Antibody Fv design against a Halobacteroidaceae AAA domain-containing protein

Target sequence: MDKIGIDILIVGICASGKSSVVKRLNELGFKARACAQEHSCVKSFWAKLDPDVLVALDCSYDTIKERRNVQWGEKRIKVQKERLKDALENCDLYLKTDHLTLEETVDKIIEYLTSEGLIEGGESSIKGVG

Starting Fv, numbered sequentially along each chain: VH: QVQLQESGPGLVAPSQSLSITCTVSGFSLTSYHVNWVRQPPGKGLEWLGMILFDGWTSYNSALKSRLSISKDNSKSQVFLKMNSLHTDDTARYYCAREDDYGFDYWGQGTTLTVSS VL: DIVLTQSPASLSASVGETVTITCRASGNVRKFFAWYQQKQGKSPQLLVYSASNLADGVPSRFSGSGSGTQYSLKINSLQPEDFGSYYCQHSYGKTDTFGGGTKLEIK

A model of the two together, with the target as the first chain:
Amino acid sequence: MDKIGIDILIVGICASGKSSVVKRLNELGFKARACAQEHSCVKSFWAKLDPDVLVALDCSYDTIKERRNVQWGEKRIKVQKERLKDALENCDLYLKTDHLTLEETVDKIIEYLTSEGLIEGGESSIKGVG
Amino acid sequence: QVQLQESGPGLVAPSQSLSITCTVSGFSLTSYHVNWVRQPPGKGLEWLGMILFDGWTSYNSALKSRLSISKDNSKSQVFLKMNSLHTDDTARYYCAREDDYGFDYWGQGTTLTVSS
Amino acid sequence: DIVLTQSPASLSASVGETVTITCRASGNVRKFFAWYQQKQGKSPQLLVYSASNLADGVPSRFSGSGSGTQYSLKINSLQPEDFGSYYCQHSYGKTDTFGGGTKLEIK
Repeated sequence: MDKIGIDILIVGICASGKSSVVKRLNELGFKARACAQEHSCVKSFWAKLDPDVLVALDCSYDTIKERRNVQWGEKRIKVQKERLKDALENCDLYLKTDHLTLEETVDKIIEYLTSEGLIEGGESSIKGVG
Repeated sequence: QVQLQESGPGLVAPSQSLSITCTVSGFSLTSYHVNWVRQPPGKGLEWLGMILFDGWTSYNSALKSRLSISKDNSKSQVFLKMNSLHTDDTARYYCAREDDYGFDYWGQGTTLTVSS
Repeated sequence: DIVLTQSPASLSASVGETVTITCRASGNVRKFFAWYQQKQGKSPQLLVYSASNLADGVPSRFSGSGSGTQYSLKINSLQPEDFGSYYCQHSYGKTDTFGGGTKLEIK
């Protein structure tokens, strides 16, 4: 099975990098999408989307402040994390992105998929057949 | 404090359309999902469809061509429409709030009879 | 589409007995699974959510269990107020379907 057959759902708090990760994964030929779970009072909203792989991205409050140049209070971040609680408990892969580049984050997702036998190892492009 | 109340026509002729309104209080429709469920006399529960907090809808595949669910967040109302009614559509119709993992609050239901 | 097969369809039991109702899902529902009680003439009421958590106000003689595709509801020391109908339900994915129901009657 190549990369196109796996439906990857990315969740995470604001500023965790999920939109950029989704974009890069799709450029590489994966089927990825983001889920606005951090804005849902229903903590199990992600489950309605029925993903093959659930990836949760996280980062510290200090990183959020730095990335957003923000005046957000800790209360807003606490609310988002509470809304993500079910996805965090049920995710297949959890990544803190504080000290990861976009490429490092994407590489860790690909490593996970390969190690679980969900994709073939080696080349990550569509033309790479193992 | 959370309440749901269904309001519908009661009696409708075959081939016509049904419109039922679910009026909610004690919660925001932008924060919870609402589901429609019916129960024919003496029979089990049948899920009809849902409208998610963000407006996305999904329906029972067997009834999908005849169903439409919509809502008005500002009026705290959810609407069920069903076209081309049959006598088999005679049932009690419920709306229910979906919280995490289940339907935690239900309306009392409203009975629809489809008869000439 | 995930189909729920609930059994038994009906059950006669005496006050004080222990009963078990089962529900099998045709696919993995990842514990997005609930049980409802419906007394005659009333709306359904949530008993169990997330497979094993009791809803507020539900007596401890009720318990839910299961994971993956197999789930059960157990009622210990059956009381007169427990007679009625019981429904399993899953809420994983794009549909929220019910099992066929179990009518629990006094023997």

All structures and binding outcomes here are computer predictions, not measurements.

The first mutant is L:Asp96Tyr (H: and L: mark the antibody's heavy and light chains, and unprefixed residues are the target's). In the parent sequence, L:Asp96 in CDR-L3 forms a salt bridge with the helix residue Lys48. The mutant ranks worse and is dropped. It has no reliable pose, but losing a negative partner for the lysine is a likely cause.

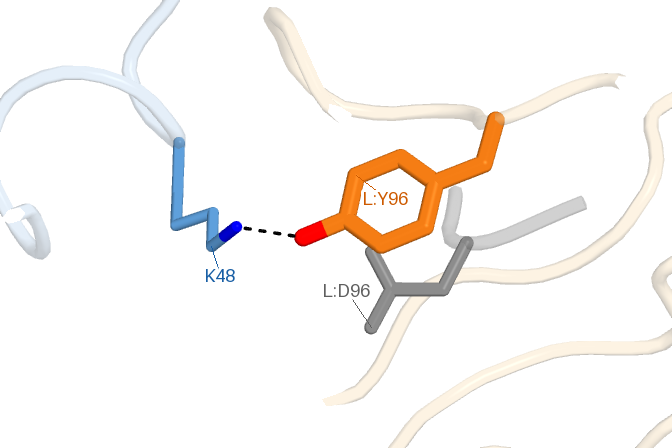
L:Asp96Tyr beside Lys48, with the old side chain gray, the new one orange and the target blue. Dashes in these pictures mark polar contacts in a single prediction; a bond that most other predictions lack is treated as absent in the text.

L:Tyr92Glu replaces a CDR-L3 tyrosine that lies against Ala47 and Asp50 and hydrogen-bonds to the latter. Predicted affinity falls, and the tyrosine stays. The complex cannot be placed with confidence; glutamate probably suffers from lacking a ring and from bringing negative charge near Asp50.

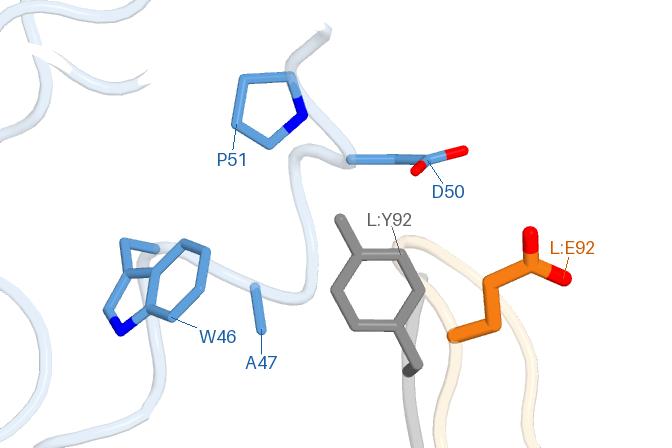
L:Tyr92Glu overlaid on the parent's pose, with Trp46, Ala47, Asp50 and Pro51.

L:Tyr92Arg puts a positive charge at the same site beside Ala47 and Asp50. This mutant is predicted to bind more weakly and is set aside. Its pose is also uncertain. With both charges faring poorly, a flat packing surface seems to matter more here than pairing with Asp50.

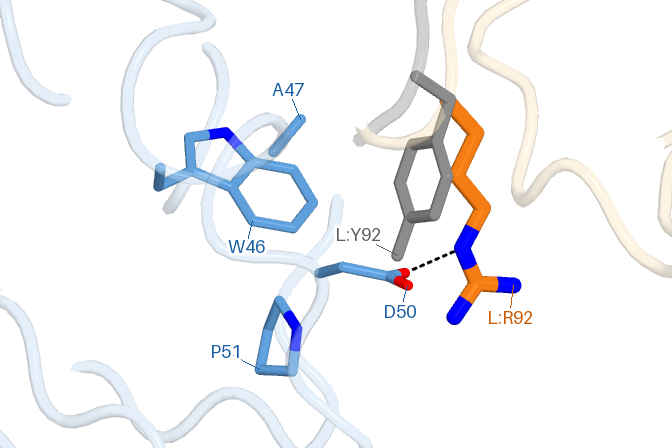
L:Tyr92Arg with Trp46, Ala47, Asp50 and Pro51.

L:Tyr92Trp exchanges that tyrosine for a larger aromatic. The modelled interaction gets stronger, and the mutant becomes the parent sequence. Tryptophan keeps the earlier contacts, including a hydrogen bond to Asp50, and also reaches Trp46 and Pro51, so broader packing may explain the gain. Elsewhere, H:Asp100 gains a salt bridge to Lys43, while H:Tyr101 loses a hydrogen bond to Asp86.

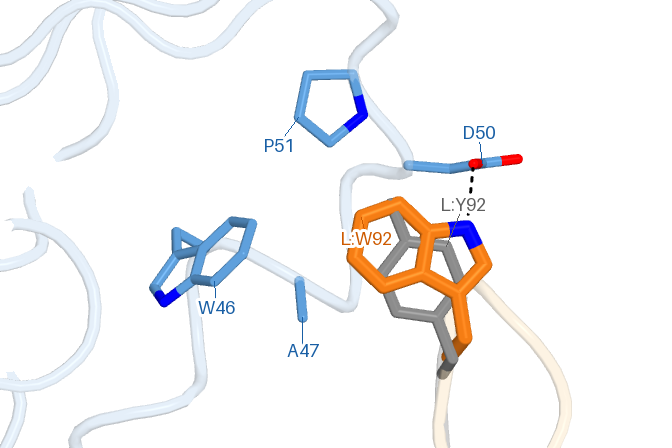
L:Tyr92Trp with Trp46, Ala47, Asp50 and Pro51.

L:Phe33Leu and L:Ser91Thr come together. L:Phe33 in CDR-L1 has no consistent contact with the target, and L:Ser91 in CDR-L3 only grazes Lys48. The pair is predicted to boost binding, and both mutations are kept. The new residues touch the target no more than the old ones, so the contacts leave the gain unexplained, and neither can be credited alone.

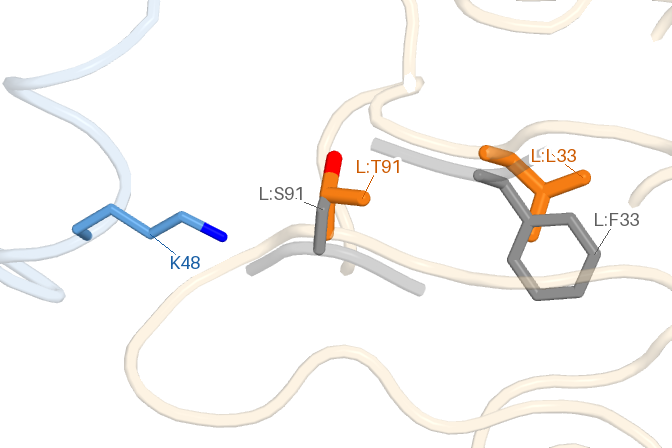
L:Ser91Thr and L:Phe33Leu, shown with Lys48.

L:Trp92Tyr restores tyrosine where tryptophan covers Trp46, Ala47, Asp50 and Pro51. Predicted affinity is essentially unchanged, and the parent sequence keeps tryptophan. Tyrosine now rests on Trp46, Ala47 and Asp50 and hydrogen-bonds to the Pro51 backbone. Either ring seems adequate in this background, so tryptophan's earlier advantage may depend on its neighbors.

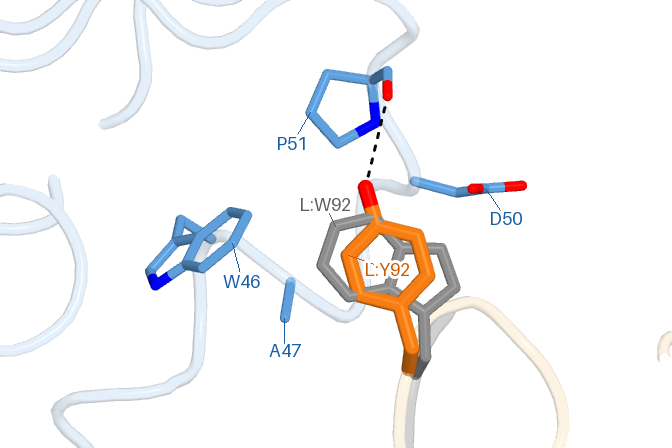
L:Trp92Tyr with Trp46, Ala47, Asp50 and Pro51.

H:Leu52Gln and H:Asp54Gly both alter CDR-H2, where the leucine sits against Phe45 and Lys48 and the aspartate just brushes Phe45. The mutant ranks far worse and is discarded. No dependable pose emerges. Glutamine may be too polar for Phe45, or glycine may loosen the loop; the two effects cannot be separated.

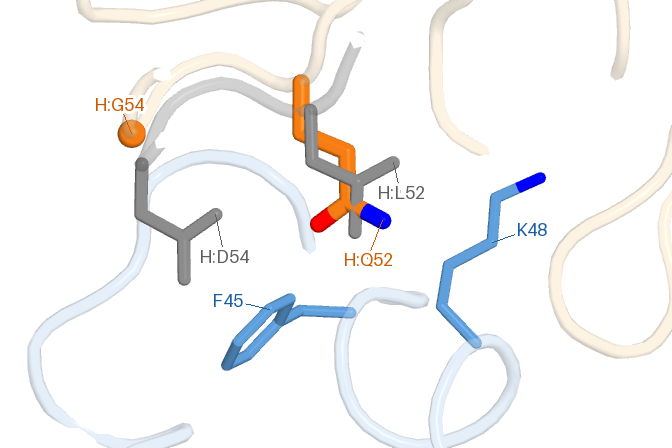
H:Leu52Gln and H:Asp54Gly with Phe45 and Lys48.

H:Met50Gln changes a CDR-H2 methionine that rests against Lys48. The mutant ranks about level with the parent sequence, which is retained. Glutamine hydrogen-bonds to the lysine, apparently an even trade for methionine's packing.

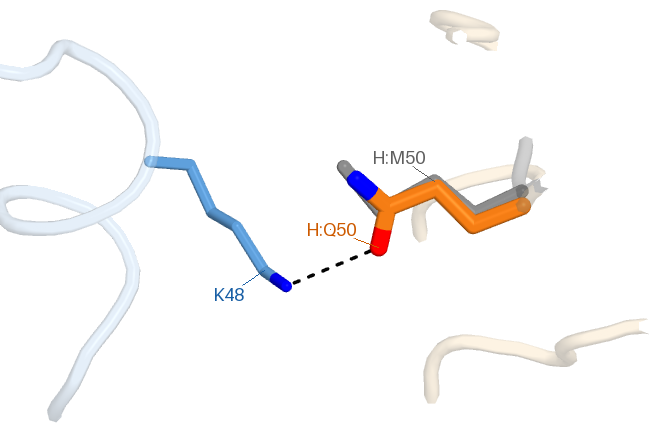
H:Met50Gln with Lys48.

H:Asp100Phe replaces a CDR-H3 aspartate that lies against the loop residue Lys43 and hydrogen-bonds to its backbone. Predicted affinity falls sharply, so aspartate stays. Phenylalanine still touches Lys43 but cannot make that bond. A bulky, uncharged ring probably suits this polar, positive spot poorly.

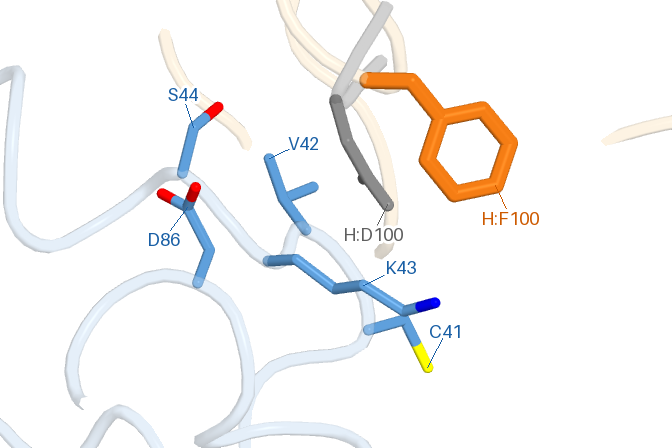
H:Asp100Phe with Cys41, Val42, Lys43, Ser44 and Asp86.

H:Phe53Asn with H:Asp100Gln changes the CDR-H2 ring that covers Ser40 and Phe45, along with the aspartate at Lys43. The modelled interaction gets weaker, and neither mutation is kept. Asparagine only skims Ser40 and Phe45, and glutamine only skims Cys41 through Ser44. H:Ser31 and H:Tyr32 gain contacts with Cys41, and H:His33 with Phe45, but these apparently do not offset the looser fit. Either mutation could be responsible.

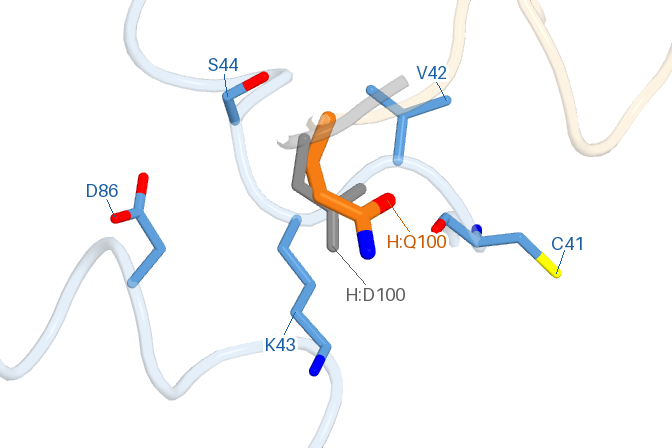
H:Asp100Gln with Cys41, Val42, Lys43, Ser44 and Asp86.

H:Asp54Tyr and L:Gly93Leu enlarge the aspartate at the edge of Phe45 and a CDR-L3 glycine that forms a backbone-to-backbone hydrogen bond with Ala47. This mutant is predicted to bind much more weakly and is dropped. Its pose is unresolved. A side chain at L:93 might disturb the close backbone approach, though the tyrosine could equally be at fault.

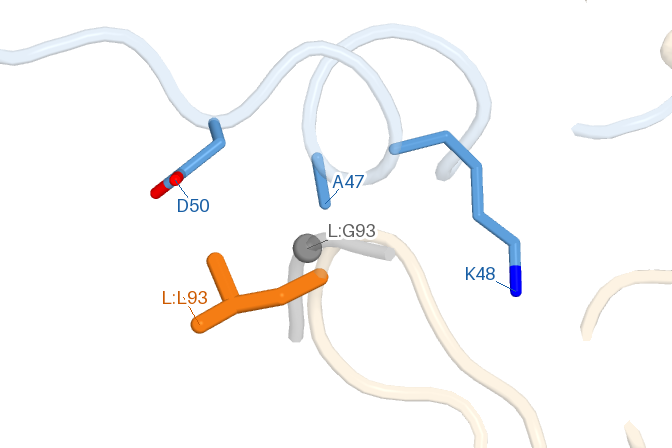
L:Gly93Leu with Ala47, Lys48 and Asp50.

H:Leu52Tyr and H:Asp100Trp put large rings in place of the leucine on Phe45 and Lys48 and the aspartate on Lys43. The mutant ranks far below the parent sequence, which stands. There is no trustworthy pose. The drop resembles that with H:Asp100Phe, suggesting again that a ring suits H:100 poorly, but H:Tyr52 may contribute.

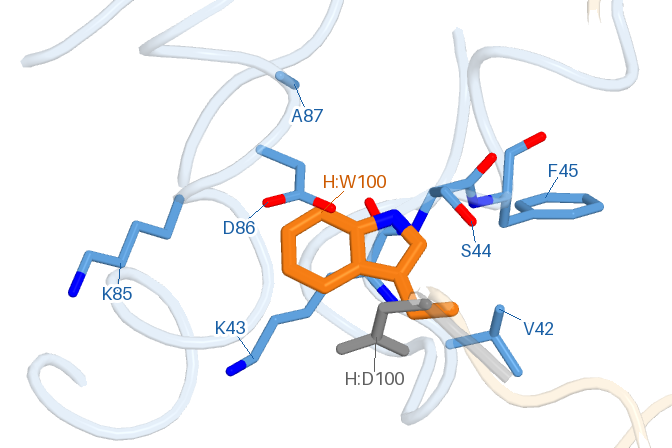
H:Asp100Trp overlaid on the parent's pose, with Val42 through Phe45 and Lys85 through Ala87.

H:Ser31Leu and H:His33Phe fall in CDR-H1, where the serine lightly touches Cys41 and Val42 and the histidine rests on Val42. Predicted affinity rises, and both enter the parent sequence. Leucine packs against Cys41, with a hydrogen bond between their backbones, while phenylalanine spans Val42, Phe45 and Lys48. H:Tyr32 also meets Cys41 and H:Phe53 reaches His39, although H:Leu52 loses touch with Lys48. Fuller coverage of this largely nonpolar patch probably accounts for the pair's gain.

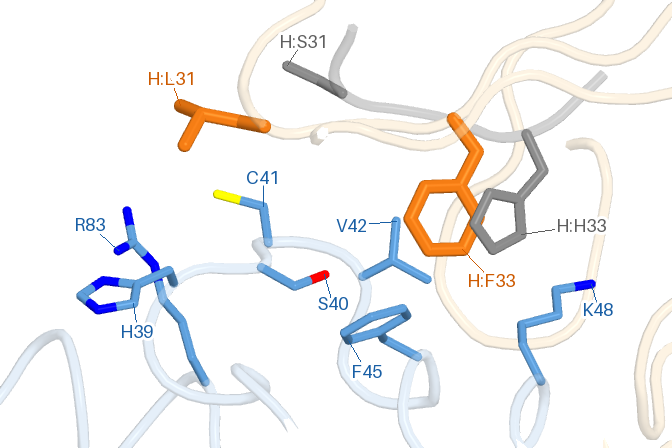
H:His33Phe and H:Ser31Leu with His39, Ser40, Cys41, Val42, Phe45, Lys48 and Arg83.

H:Tyr101Arg replaces a CDR-H3 tyrosine that contacts Ser44 and Asp86 and, in the current parent sequence, hydrogen-bonds to Asp86. The mutant ranks better and is carried forward. Arginine makes no lasting contact with the target, and H:Asp100 loses its salt bridge to Lys43, so the contacts do not account for this result.

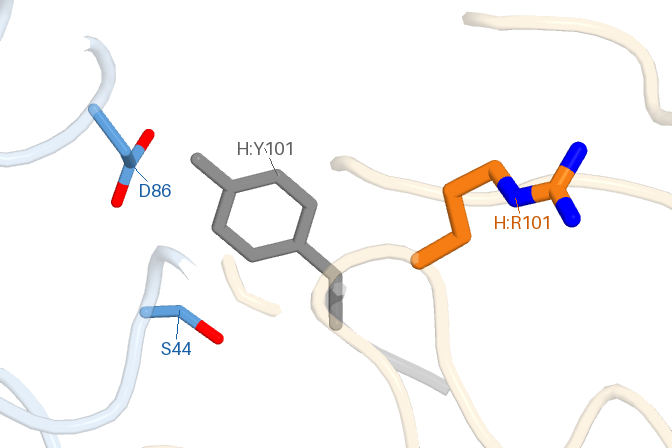
H:Tyr101Arg with Ser44 and Asp86.

H:Phe33His returns histidine to the site where phenylalanine spans Val42, Phe45 and Lys48. The mutation is predicted to diminish binding and is not kept. Histidine reaches only Val42. H:Leu52 regains Lys48, but the H:Leu31 backbone bond and the H:Tyr32 contact with Cys41 disappear. This isolates a contribution from phenylalanine, which may both cover the nonpolar patch and help seat CDR-H1.

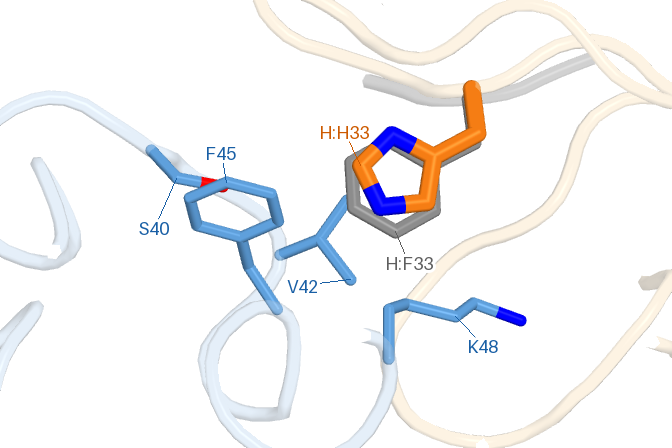
H:Phe33His with Ser40, Val42, Phe45 and Lys48.

H:Phe53Leu and L:Gly93Arg change the ring lying on His39, Ser40 and Phe45 and the glycine bonded to the Ala47 backbone. The modelled interaction gets weaker, leaving the parent sequence in place. Leucine keeps Ser40 and Phe45 but misses His39. Arginine forms a salt bridge with Asp50, yet the Ala47 bond is gone and L:Phe32 comes away from Ser44, Trp46 and Ala47. New heavy-chain contacts with Val42, Phe45 and Leu49 seem not to compensate, though the loss cannot be assigned to one mutation.

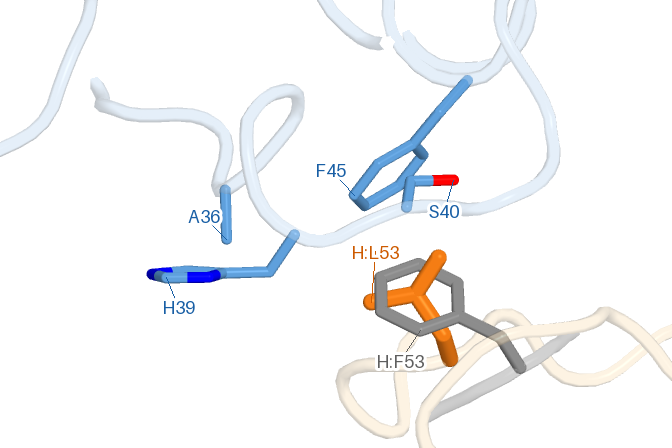
H:Phe53Leu with Ala36, His39, Ser40 and Phe45.

The best design carries H:Ser31Leu, H:His33Phe, H:Tyr101Arg, L:Phe33Leu, L:Ser91Thr and L:Tyr92Trp. It ranks far better than the starting Fv, and its predicted interface is of moderate confidence.

Best design: VH: QVQLQESGPGLVAPSQSLSITCTVSGFSLTLYFVNWVRQPPGKGLEWLGMILFDGWTSYNSALKSRLSISKDNSKSQVFLKMNSLHTDDTARYYCAREDDRGFDYWGQGTTLTVSS VL: DIVLTQSPASLSASVGETVTITCRASGNVRKFLAWYQQKQGKSPQLLVYSASNLADGVPSRFSGSGSGTQYSLKINSLQPEDFGSYYCQHTWGKTDTFGGGTKLEIK

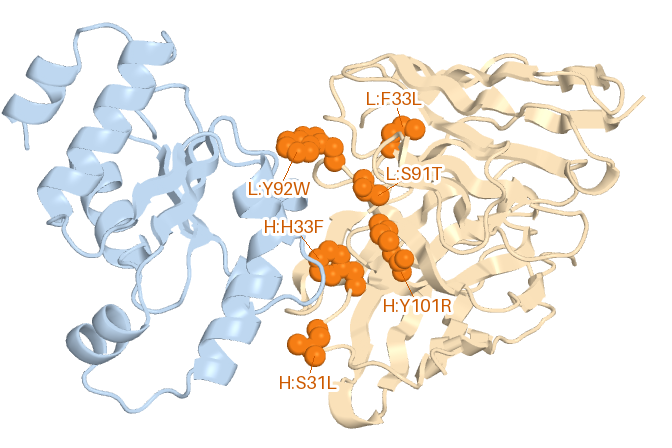
The whole complex, with the target pale blue, the Fv pale orange and the side chains that differ from the start as orange spheres.

The predictions favor a binder that covers the target from His39 to Pro51 with nonpolar side chains and meets its lysines with acids. Lys48 forms salt bridges with H:Glu98, which was never varied, and L:Asp96, where tyrosine ranks worse; nearby, H:50 accepts methionine or glutamine. The patch of Cys41, Val42 and Phe45 favors phenylalanine at H:33, supported by H:Leu31, H:Tyr32, H:Leu52 and H:Phe53. The surface from Trp46 to Pro51 favors tryptophan or tyrosine at L:92, with L:Phe32 alongside and L:Gly93 against the Ala47 backbone. Aspartate is the preferred residue tried at H:100, beside Lys43, while contact between H:101 and Asp86 appears dispensable.

The predictions argue against charge at L:92, a bulky ring at H:100 and histidine at H:33. Mutants that replace H:Leu52, H:Phe53, H:Asp54 or L:Gly93 also rank worse, but those mutations appear only in pairs, so the case for keeping each residue is less certain.